The target was a GAF domain-containing protein from Chloroflexota, possibly a single domain of it.

Target sequence: MNPTELPPTVQKALGEEAAHDLVSWLDARLSSATPISAFTARQKANVFVLENISNLLLAATPELQEVGNRPVWHVPIDLTLPKKGRVGRIGTIAIDATYGEVHYDDKLVDEMTAVTERLMHEAITS

Starting minibinder sequence: SRRRIFFKLSDEDVEILKALIMGPGEDEKDKEEKIKIIKKIAGDDKDLEENLKMILKSTPGYKDQ

In silico complex, binder last:
Amino acid sequence: MNPTELPPTVQKALGEEAAHDLVSWLDARLSSATPISAFTARQKANVFVLENISNLLLAATPELQEVGNRPVWHVPIDLTLPKKGRVGRIGTIAIDATYGEVHYDDKLVDEMTAVTERLMHEAITS
Amino acid sequence: SRRRIFFKLSDEDVEILKALIMGPGEDEKDKEEKIKIIKKIAGDDKDLEENLKMILKSTPGYKDQ
Repeated sequence: MNPTELPPTVQKALGEEAAHDLVSWLDARLSSATPISAFTARQKANVFVLENISNLLLAATPELQEVGNRPVWHVPIDLTLPKKGRVGRIGTIAIDATYGEVHYDDKLVDEMTAVTERLMHEAITS
Repeated sequence: SRRRIFFKLSDEDVEILKALIMGPGEDEKDKEEKIKIIKKIAGDDKDLEENLKMILKSTPGYKDQ
């Protein structure tokens, strides 16, 4: 998509200052980021755990926090088994509320996988 | 390859589910289509069907009325 520019005839009719103000207003409105909603953060967390850990994990209600002037969703992840329901909490996923980046590393994934295995074993043997 | 704990799902099933989670689902037609796909994946396995329905309830537009 081309940058925001007015046709030359429109720019001439408005004048330099008015055309600049209109372009600036349009750019600001088009560039303003709507923070990712709690629902979207929850969905991103669901995709992340399904892809990396297990289909038995479900995201719970996200909590929005501010970390260094940046909004971050903290999304709890619960182990849910058929017939038993919610068994326990595995951990939380942090998701940048502006850009939607899921903050993780291999250590986080491994730890959550180990907790999942432990809770599954405990639930089955109880 | 990472360790993953799939309850009765193949890797291909997981890719289908990722698409269902992120895809449109705000009207009743989209919801019905997602349920058909879930039932095809689950077959006669009621526990797997329950698991997949729980996943679906987290999708955008999957609303109880």

All structures and binding outcomes described here were computed predictions, not measurements.

## Candidate 1: position 7

Versus the starting sequence, which was the first working design, F to Q at position 7 was predicted to bind far worse. The binder's F7, in a loop, had packed against target L56 and P82 and hydrogen-bonded to N55 through its backbone. The variant could not be placed reliably, perhaps because a polar amide suited that nonpolar patch poorly.

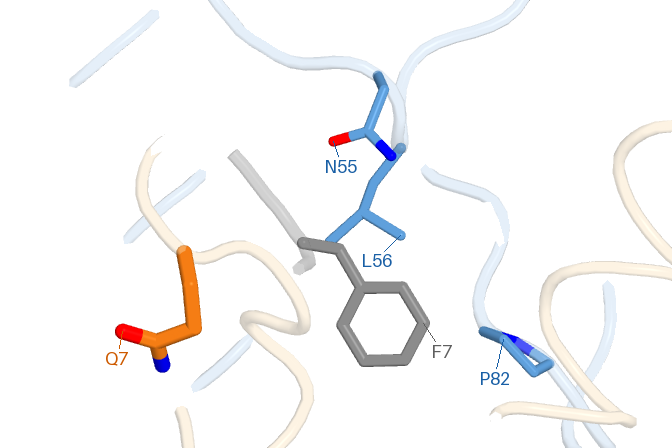
F to Q at position 7, overlaid on the earlier pose near target N55, L56 and P82, with the old side chain gray, the new one orange and target residues blue. The close-ups each come from a single predicted structure, whose polar contacts are dashed; the description keeps to bonds found in a majority of the models.

## Candidate 2: positions 6 and 59

With F to W at position 6 and T to S at position 59, predicted affinity increased. The binder's loop residue 6 only grazed the target before and after. In helix 3, T59 had brushed target F39 and Q43, whereas S59 hydrogen-bonded to target N46. That bond may have helped, although neither replacement was isolated. Both entered the working design.

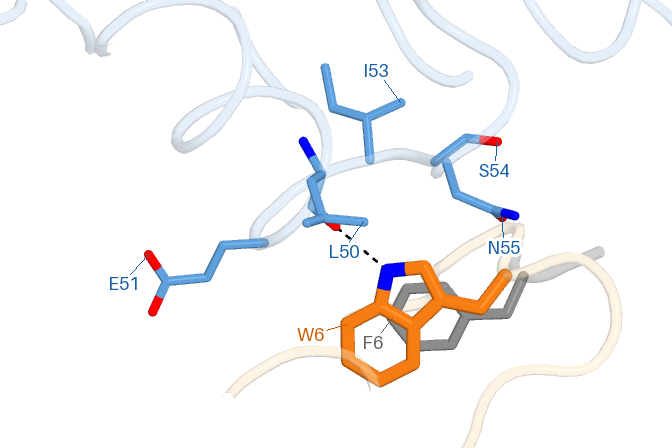
F to W at position 6, beside target L50, E51 and N55.

## Candidate 3: position 9

The complex bearing L to I at position 9 was predicted to be tighter than that of the working design. This binder loop residue went from resting on target N55 to scarcely reaching it, so the contacts did not explain the gain. I9 was carried forward.

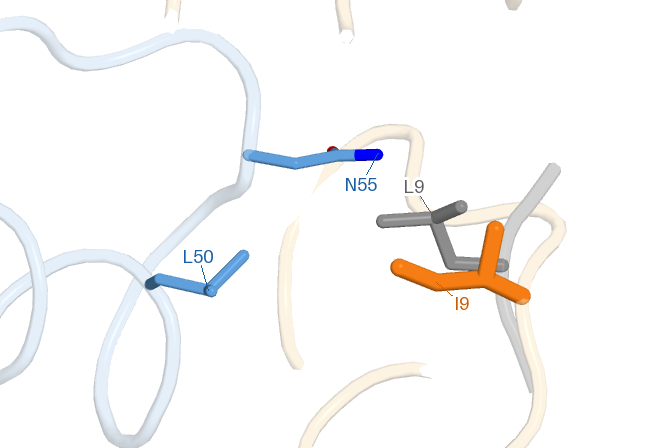
L to I at position 9, near target L50 and N55.

## Candidate 4: positions 12 and 58

Versus the working design, E to K at position 12 with S to N at position 58 was predicted to bind about equally well. Binder residue 12, in helix 1, made no lasting contact with either charge. In helix 3, S58 had hydrogen-bonded to target R42 and N46, which N58 only skimmed. A new salt bridge from binder R3 to target E117 may have offset this. Neither replacement was kept.

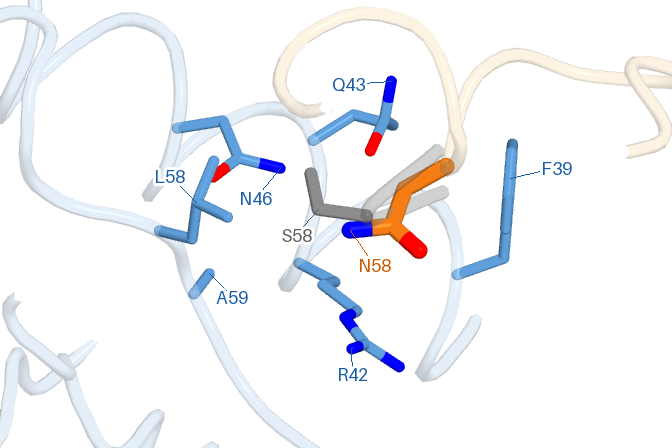
S to N at position 58, among target R42, N46, L58 and A59.

## Candidate 5: positions 7 and 60

With F to I at position 7 and P to N at position 60, predicted affinity fell sharply. The binder's F7 had lain against target N55, and P60, in helix 3, against target F39. No dependable pose emerged, and this candidate could not show which replacement was responsible.

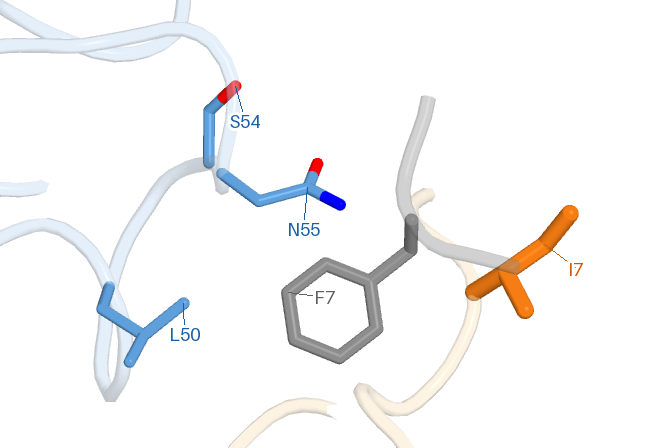
F to I at position 7, overlaid on the earlier pose near target L50, S54 and N55.

## Candidate 6: position 3

The complex bearing R to K at position 3 was predicted to be about as tight as before. The binder's R3, in a loop, had only brushed target I53, and K3 made no persistent contact. Exchanging positive side chains apparently mattered little here, and R3 stayed.

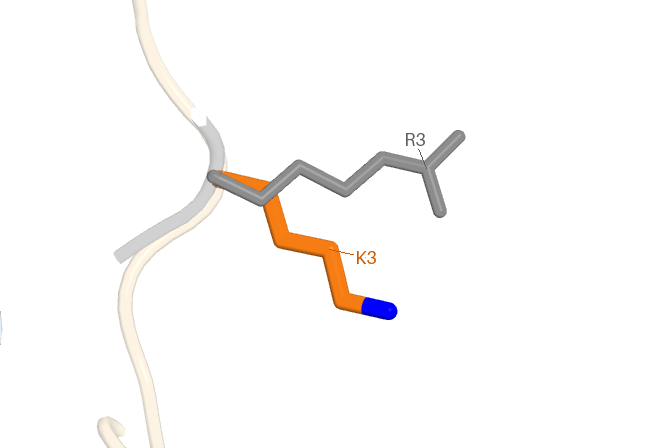
R to K at position 3, with the old binder overlaid on the new pose and no target residue close enough to draw.

## Candidate 7: positions 21 and 50

Versus the working design, I to M at position 21 with E to D at position 50 was predicted to bind far worse. The binder's I21, in helix 1, had packed on target Q43 and V47, while E50, in helix 3, had hydrogen-bonded to the backbone of target K83. The variant's placement was uncertain. Either the flexible methionine or the shorter acid could have been at fault.

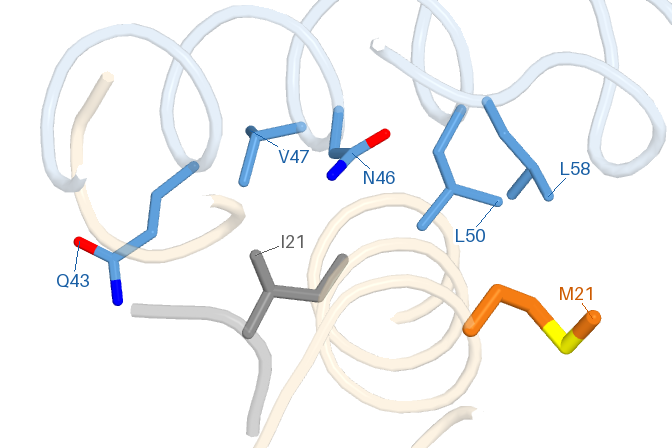
I to M at position 21, overlaid on the earlier pose near target Q43, N46 and V47.

## Candidate 8: position 7

With F to I at position 7 alone, predicted affinity dropped steeply. The binder's F7 had packed against target N55, but I7 gave no reliable pose. This replacement was thus sufficient to account for candidate 5, and suggested that the site needed the ring's size or flat shape as well as hydrophobicity.

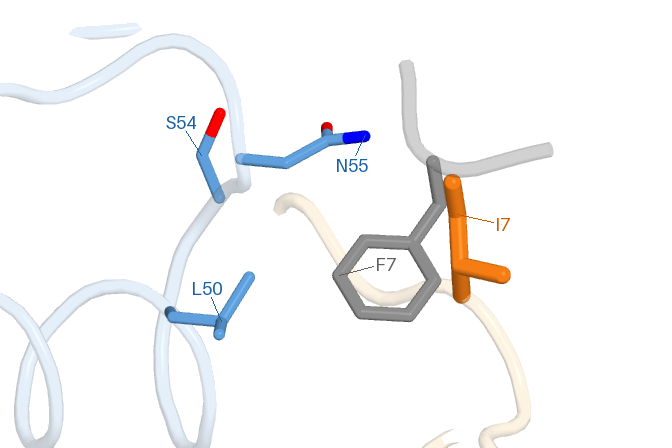
F to I at position 7, superimposed on the earlier pose beside target L50, S54 and N55.

## Candidate 9: positions 21 and 47

The complex bearing I to V at position 21 and D to N at position 47 was predicted to be much looser. Valine offered less bulk for target Q43 and V47, while asparagine removed the charge with which binder D47, in helix 3, had paired with target K83. Without a trustworthy pose, either loss remained a plausible cause.

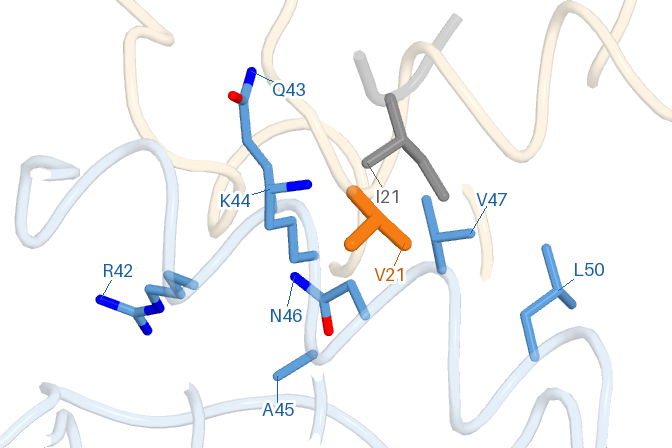
I to V at position 21, overlaid on the earlier pose near target Q43, V47 and L50.

## Candidate 10: positions 2 and 47

Versus the working design, R to K at position 2 with D to E at position 47 was predicted to bind far worse. The binder's loop residue R2 had formed salt bridges with target D106 and D110, and its D47 with target K83. Both charges were preserved, yet no convincing pose resulted, suggesting that side-chain geometry mattered at one or both sites.

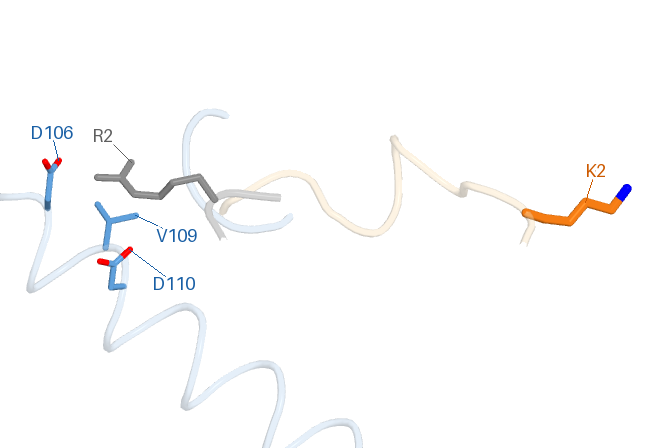
R to K at position 2, overlaid on the earlier pose near target D106, V109 and D110.

## Candidate 11: positions 18 and 51

With K to Q at position 18 and N to H at position 51, predicted affinity decreased greatly. The binder's K18, in helix 1, had formed a salt bridge with target E51, and its N51, in helix 3, had hydrogen-bonded to target N55. The variant could not be positioned with confidence. The lost charge, the bulkier ring or both may have been responsible.

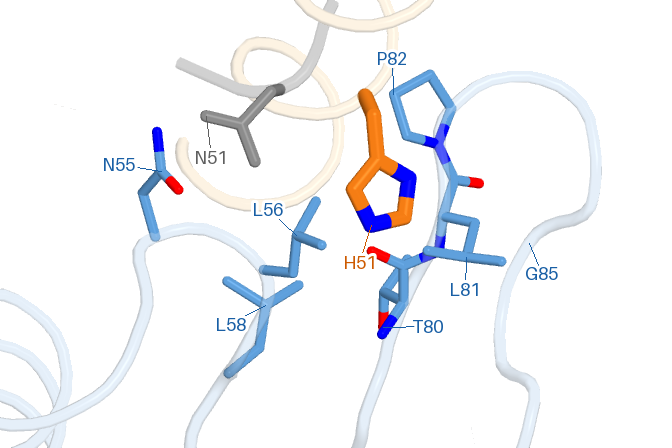
N to H at position 51, overlaid on the earlier pose near target N55, L56 and P82.

## Candidate 12: position 58

The complex bearing only S to N at position 58 was predicted to be about as tight as before. Like serine, the binder's N58 hydrogen-bonded to target R42 and N46, and it also reached the backbone of target A59. Binder W6 shifted from target N55 and L56 toward L50 and S54. These changes brought no net benefit, and the replacement was set aside.

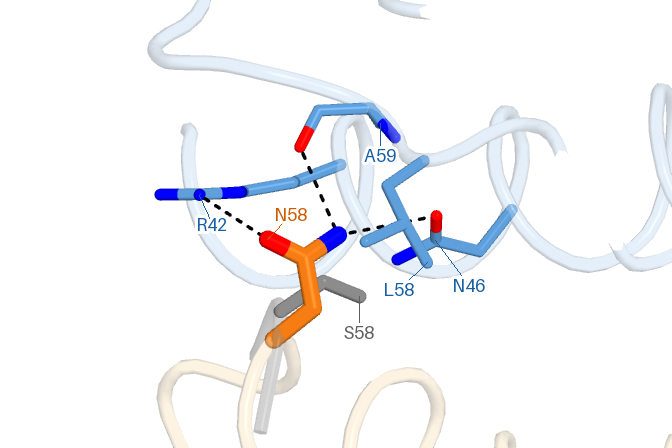
S to N at position 58, beside target R42, N46, L58 and A59.

## Candidate 13: positions 5 and 7

Versus the working design, I to L at position 5 with F to L at position 7 was predicted to bind far worse. The binder's loop residue I5 had packed against target T113, T116, E117 and M120, with backbone hydrogen bonds to I53 and S54. No credible pose was found. Losing the F7 ring might have sufficed, leaving the effect of L5 unknown.

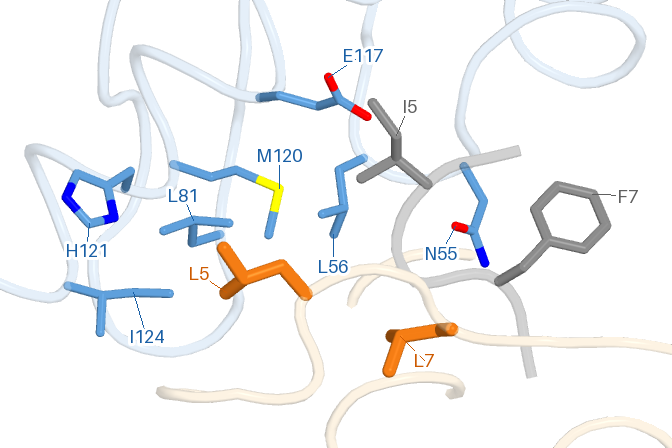
I to L at position 5 and F to L at position 7, overlaid on the earlier pose near target N55, L56, E117 and M120.

## Candidate 14: positions 58 and 60

With S to N at position 58 and P to N at position 60, predicted affinity increased. The binder's N58 made the hydrogen bonds seen in candidate 12, while N60 only grazed target F39, on which proline had packed. Because N58 alone had been neutral, the gain appeared to require N60. The contacts did not explain why, although removing proline may have relaxed helix 3. Both replacements joined the working design.

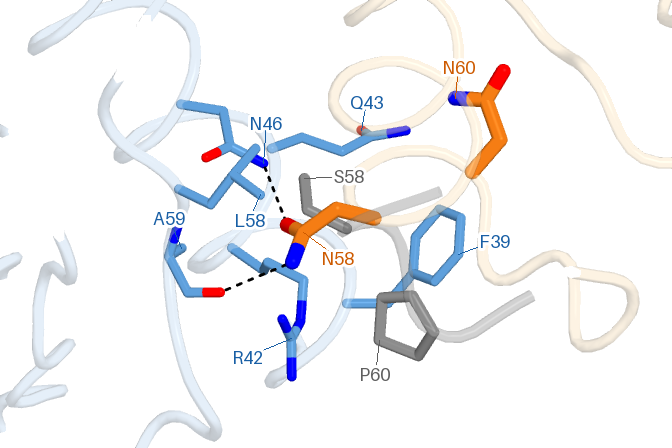
S to N at position 58 and P to N at position 60, near target F39, R42, N46 and A59.

## Candidate 15: position 6

The complex bearing W to Y at position 6 was predicted to be looser. The binder's W6 had by then hydrogen-bonded to the backbone of target L50 and packed against E51 and S54, whereas Y6 merely brushed target N55. Tyrosine probably could not reproduce the indole's broad surface and NH donor, and W6 was retained.

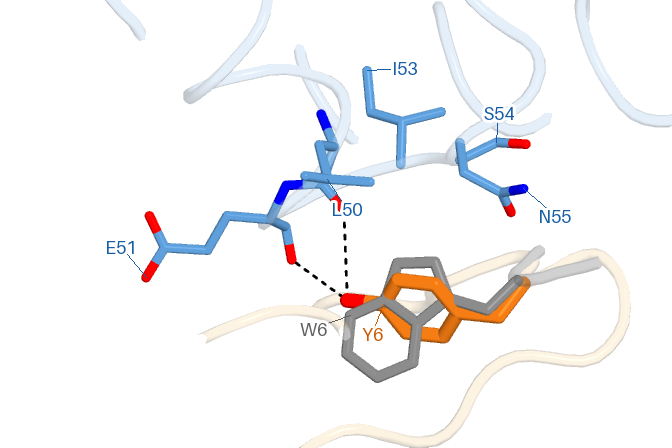
W to Y at position 6, beside target L50, E51, S54 and N55.

## Candidate 16: positions 21 and 51

Versus the working design, I to L at position 21 with N to V at position 51 was predicted to bind worse. The binder's L21 kept its backbone hydrogen bond to target Q43 but no longer packed against it. Binder V51 lay against target N55, L56 and P82 without asparagine's hydrogen bonds to N55. The new nonpolar contact apparently did not offset these losses, and neither replacement was adopted.

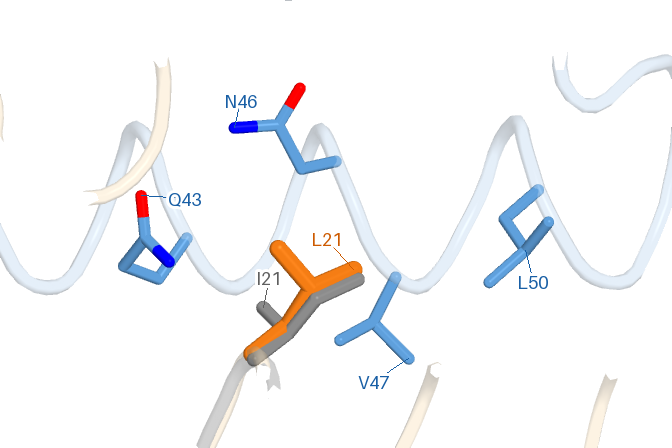
I to L at position 21, near target Q43, N46, V47 and L50.

## Candidate 17: positions 9 and 60

With I to L at position 9 and N to P at position 60, predicted affinity decreased sharply. The binder's L9 rested on target N55 as I9 had, and P60 packed on target F39 and Q43. Binder W6 moved back toward target L56 and P82, losing its hydrogen bond to L50. Both replacements reversed earlier gains, but their shares of the loss could not be separated.

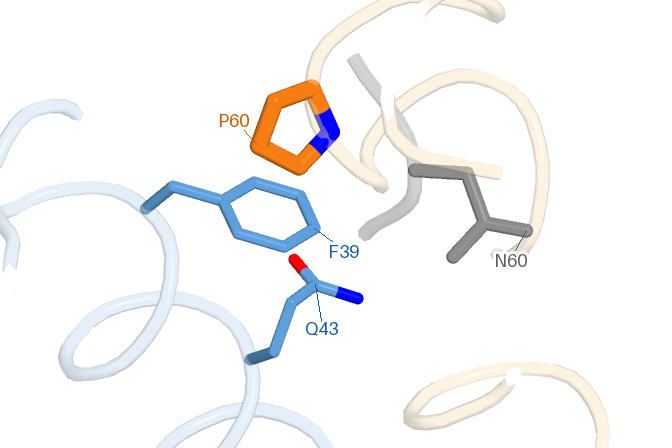
N to P at position 60, beside target F39 and Q43.

## Candidate 18: position 7

The complex bearing F to S at position 7 was predicted to be much looser. The binder's F7 had covered target L56 and P82, and S7 yielded no reliable pose. Like glutamine and isoleucine, serine presumably could not substitute for the broad aromatic ring.

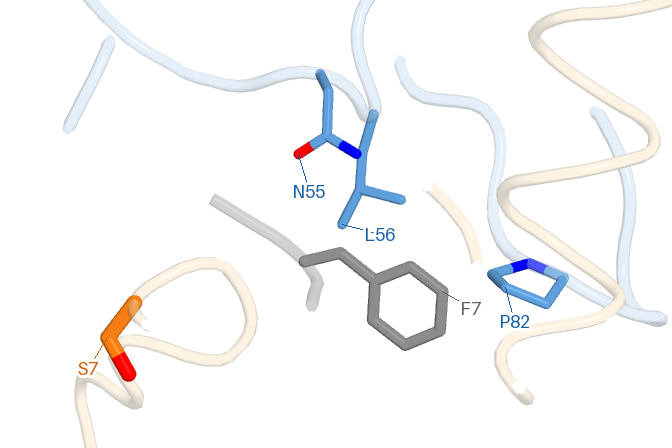
F to S at position 7, overlaid on the earlier pose near target N55, L56 and P82.

## Requirements of the target

The best design was candidate 14, which carried W6, I9, N58, S59 and N60. It had a confidently modelled interface and was predicted to bind far better than the starting design.

Final sequence: SRRRIWFKISDEDVEILKALIMGPGEDEKDKEEKIKIIKKIAGDDKDLEENLKMILKNSNGYKDQ

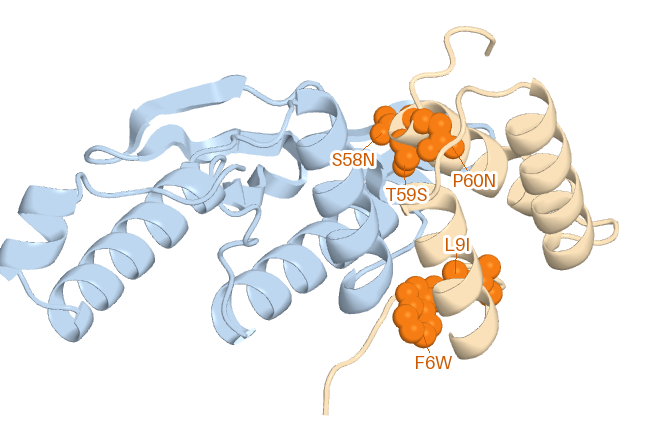
The final complex, with the target pale blue, the binder pale orange and side chains that differ from the start as orange spheres.

The predictions favored a binder loop hydrogen-bonded along target I53 to N55, with I5 against target T116 and M120, an indole at position 6 reaching the backbone of target L50, and phenylalanine at position 7 over target L56 and P82. In helix 3, they favored small polar residues, N58 and S59, facing target R42 and N46. Binder I9 and N60 were also preferred, for reasons the contacts left unclear.

The modelled interface further relied on binder R2, K18 and D47 pairing with target D106, E51 and K83, on binder I21 packing against target Q43 and V47, and on binder N51 hydrogen-bonding to target N55. These binder residues were changed only in paired replacements, always unfavorably, so their individual importance remained uncertain. Binder positions 3 and 12 appeared tolerant. Above all, the predictions argued against removing the ring at position 7, and also against tyrosine at position 6 and against restoring L9 and P60 together.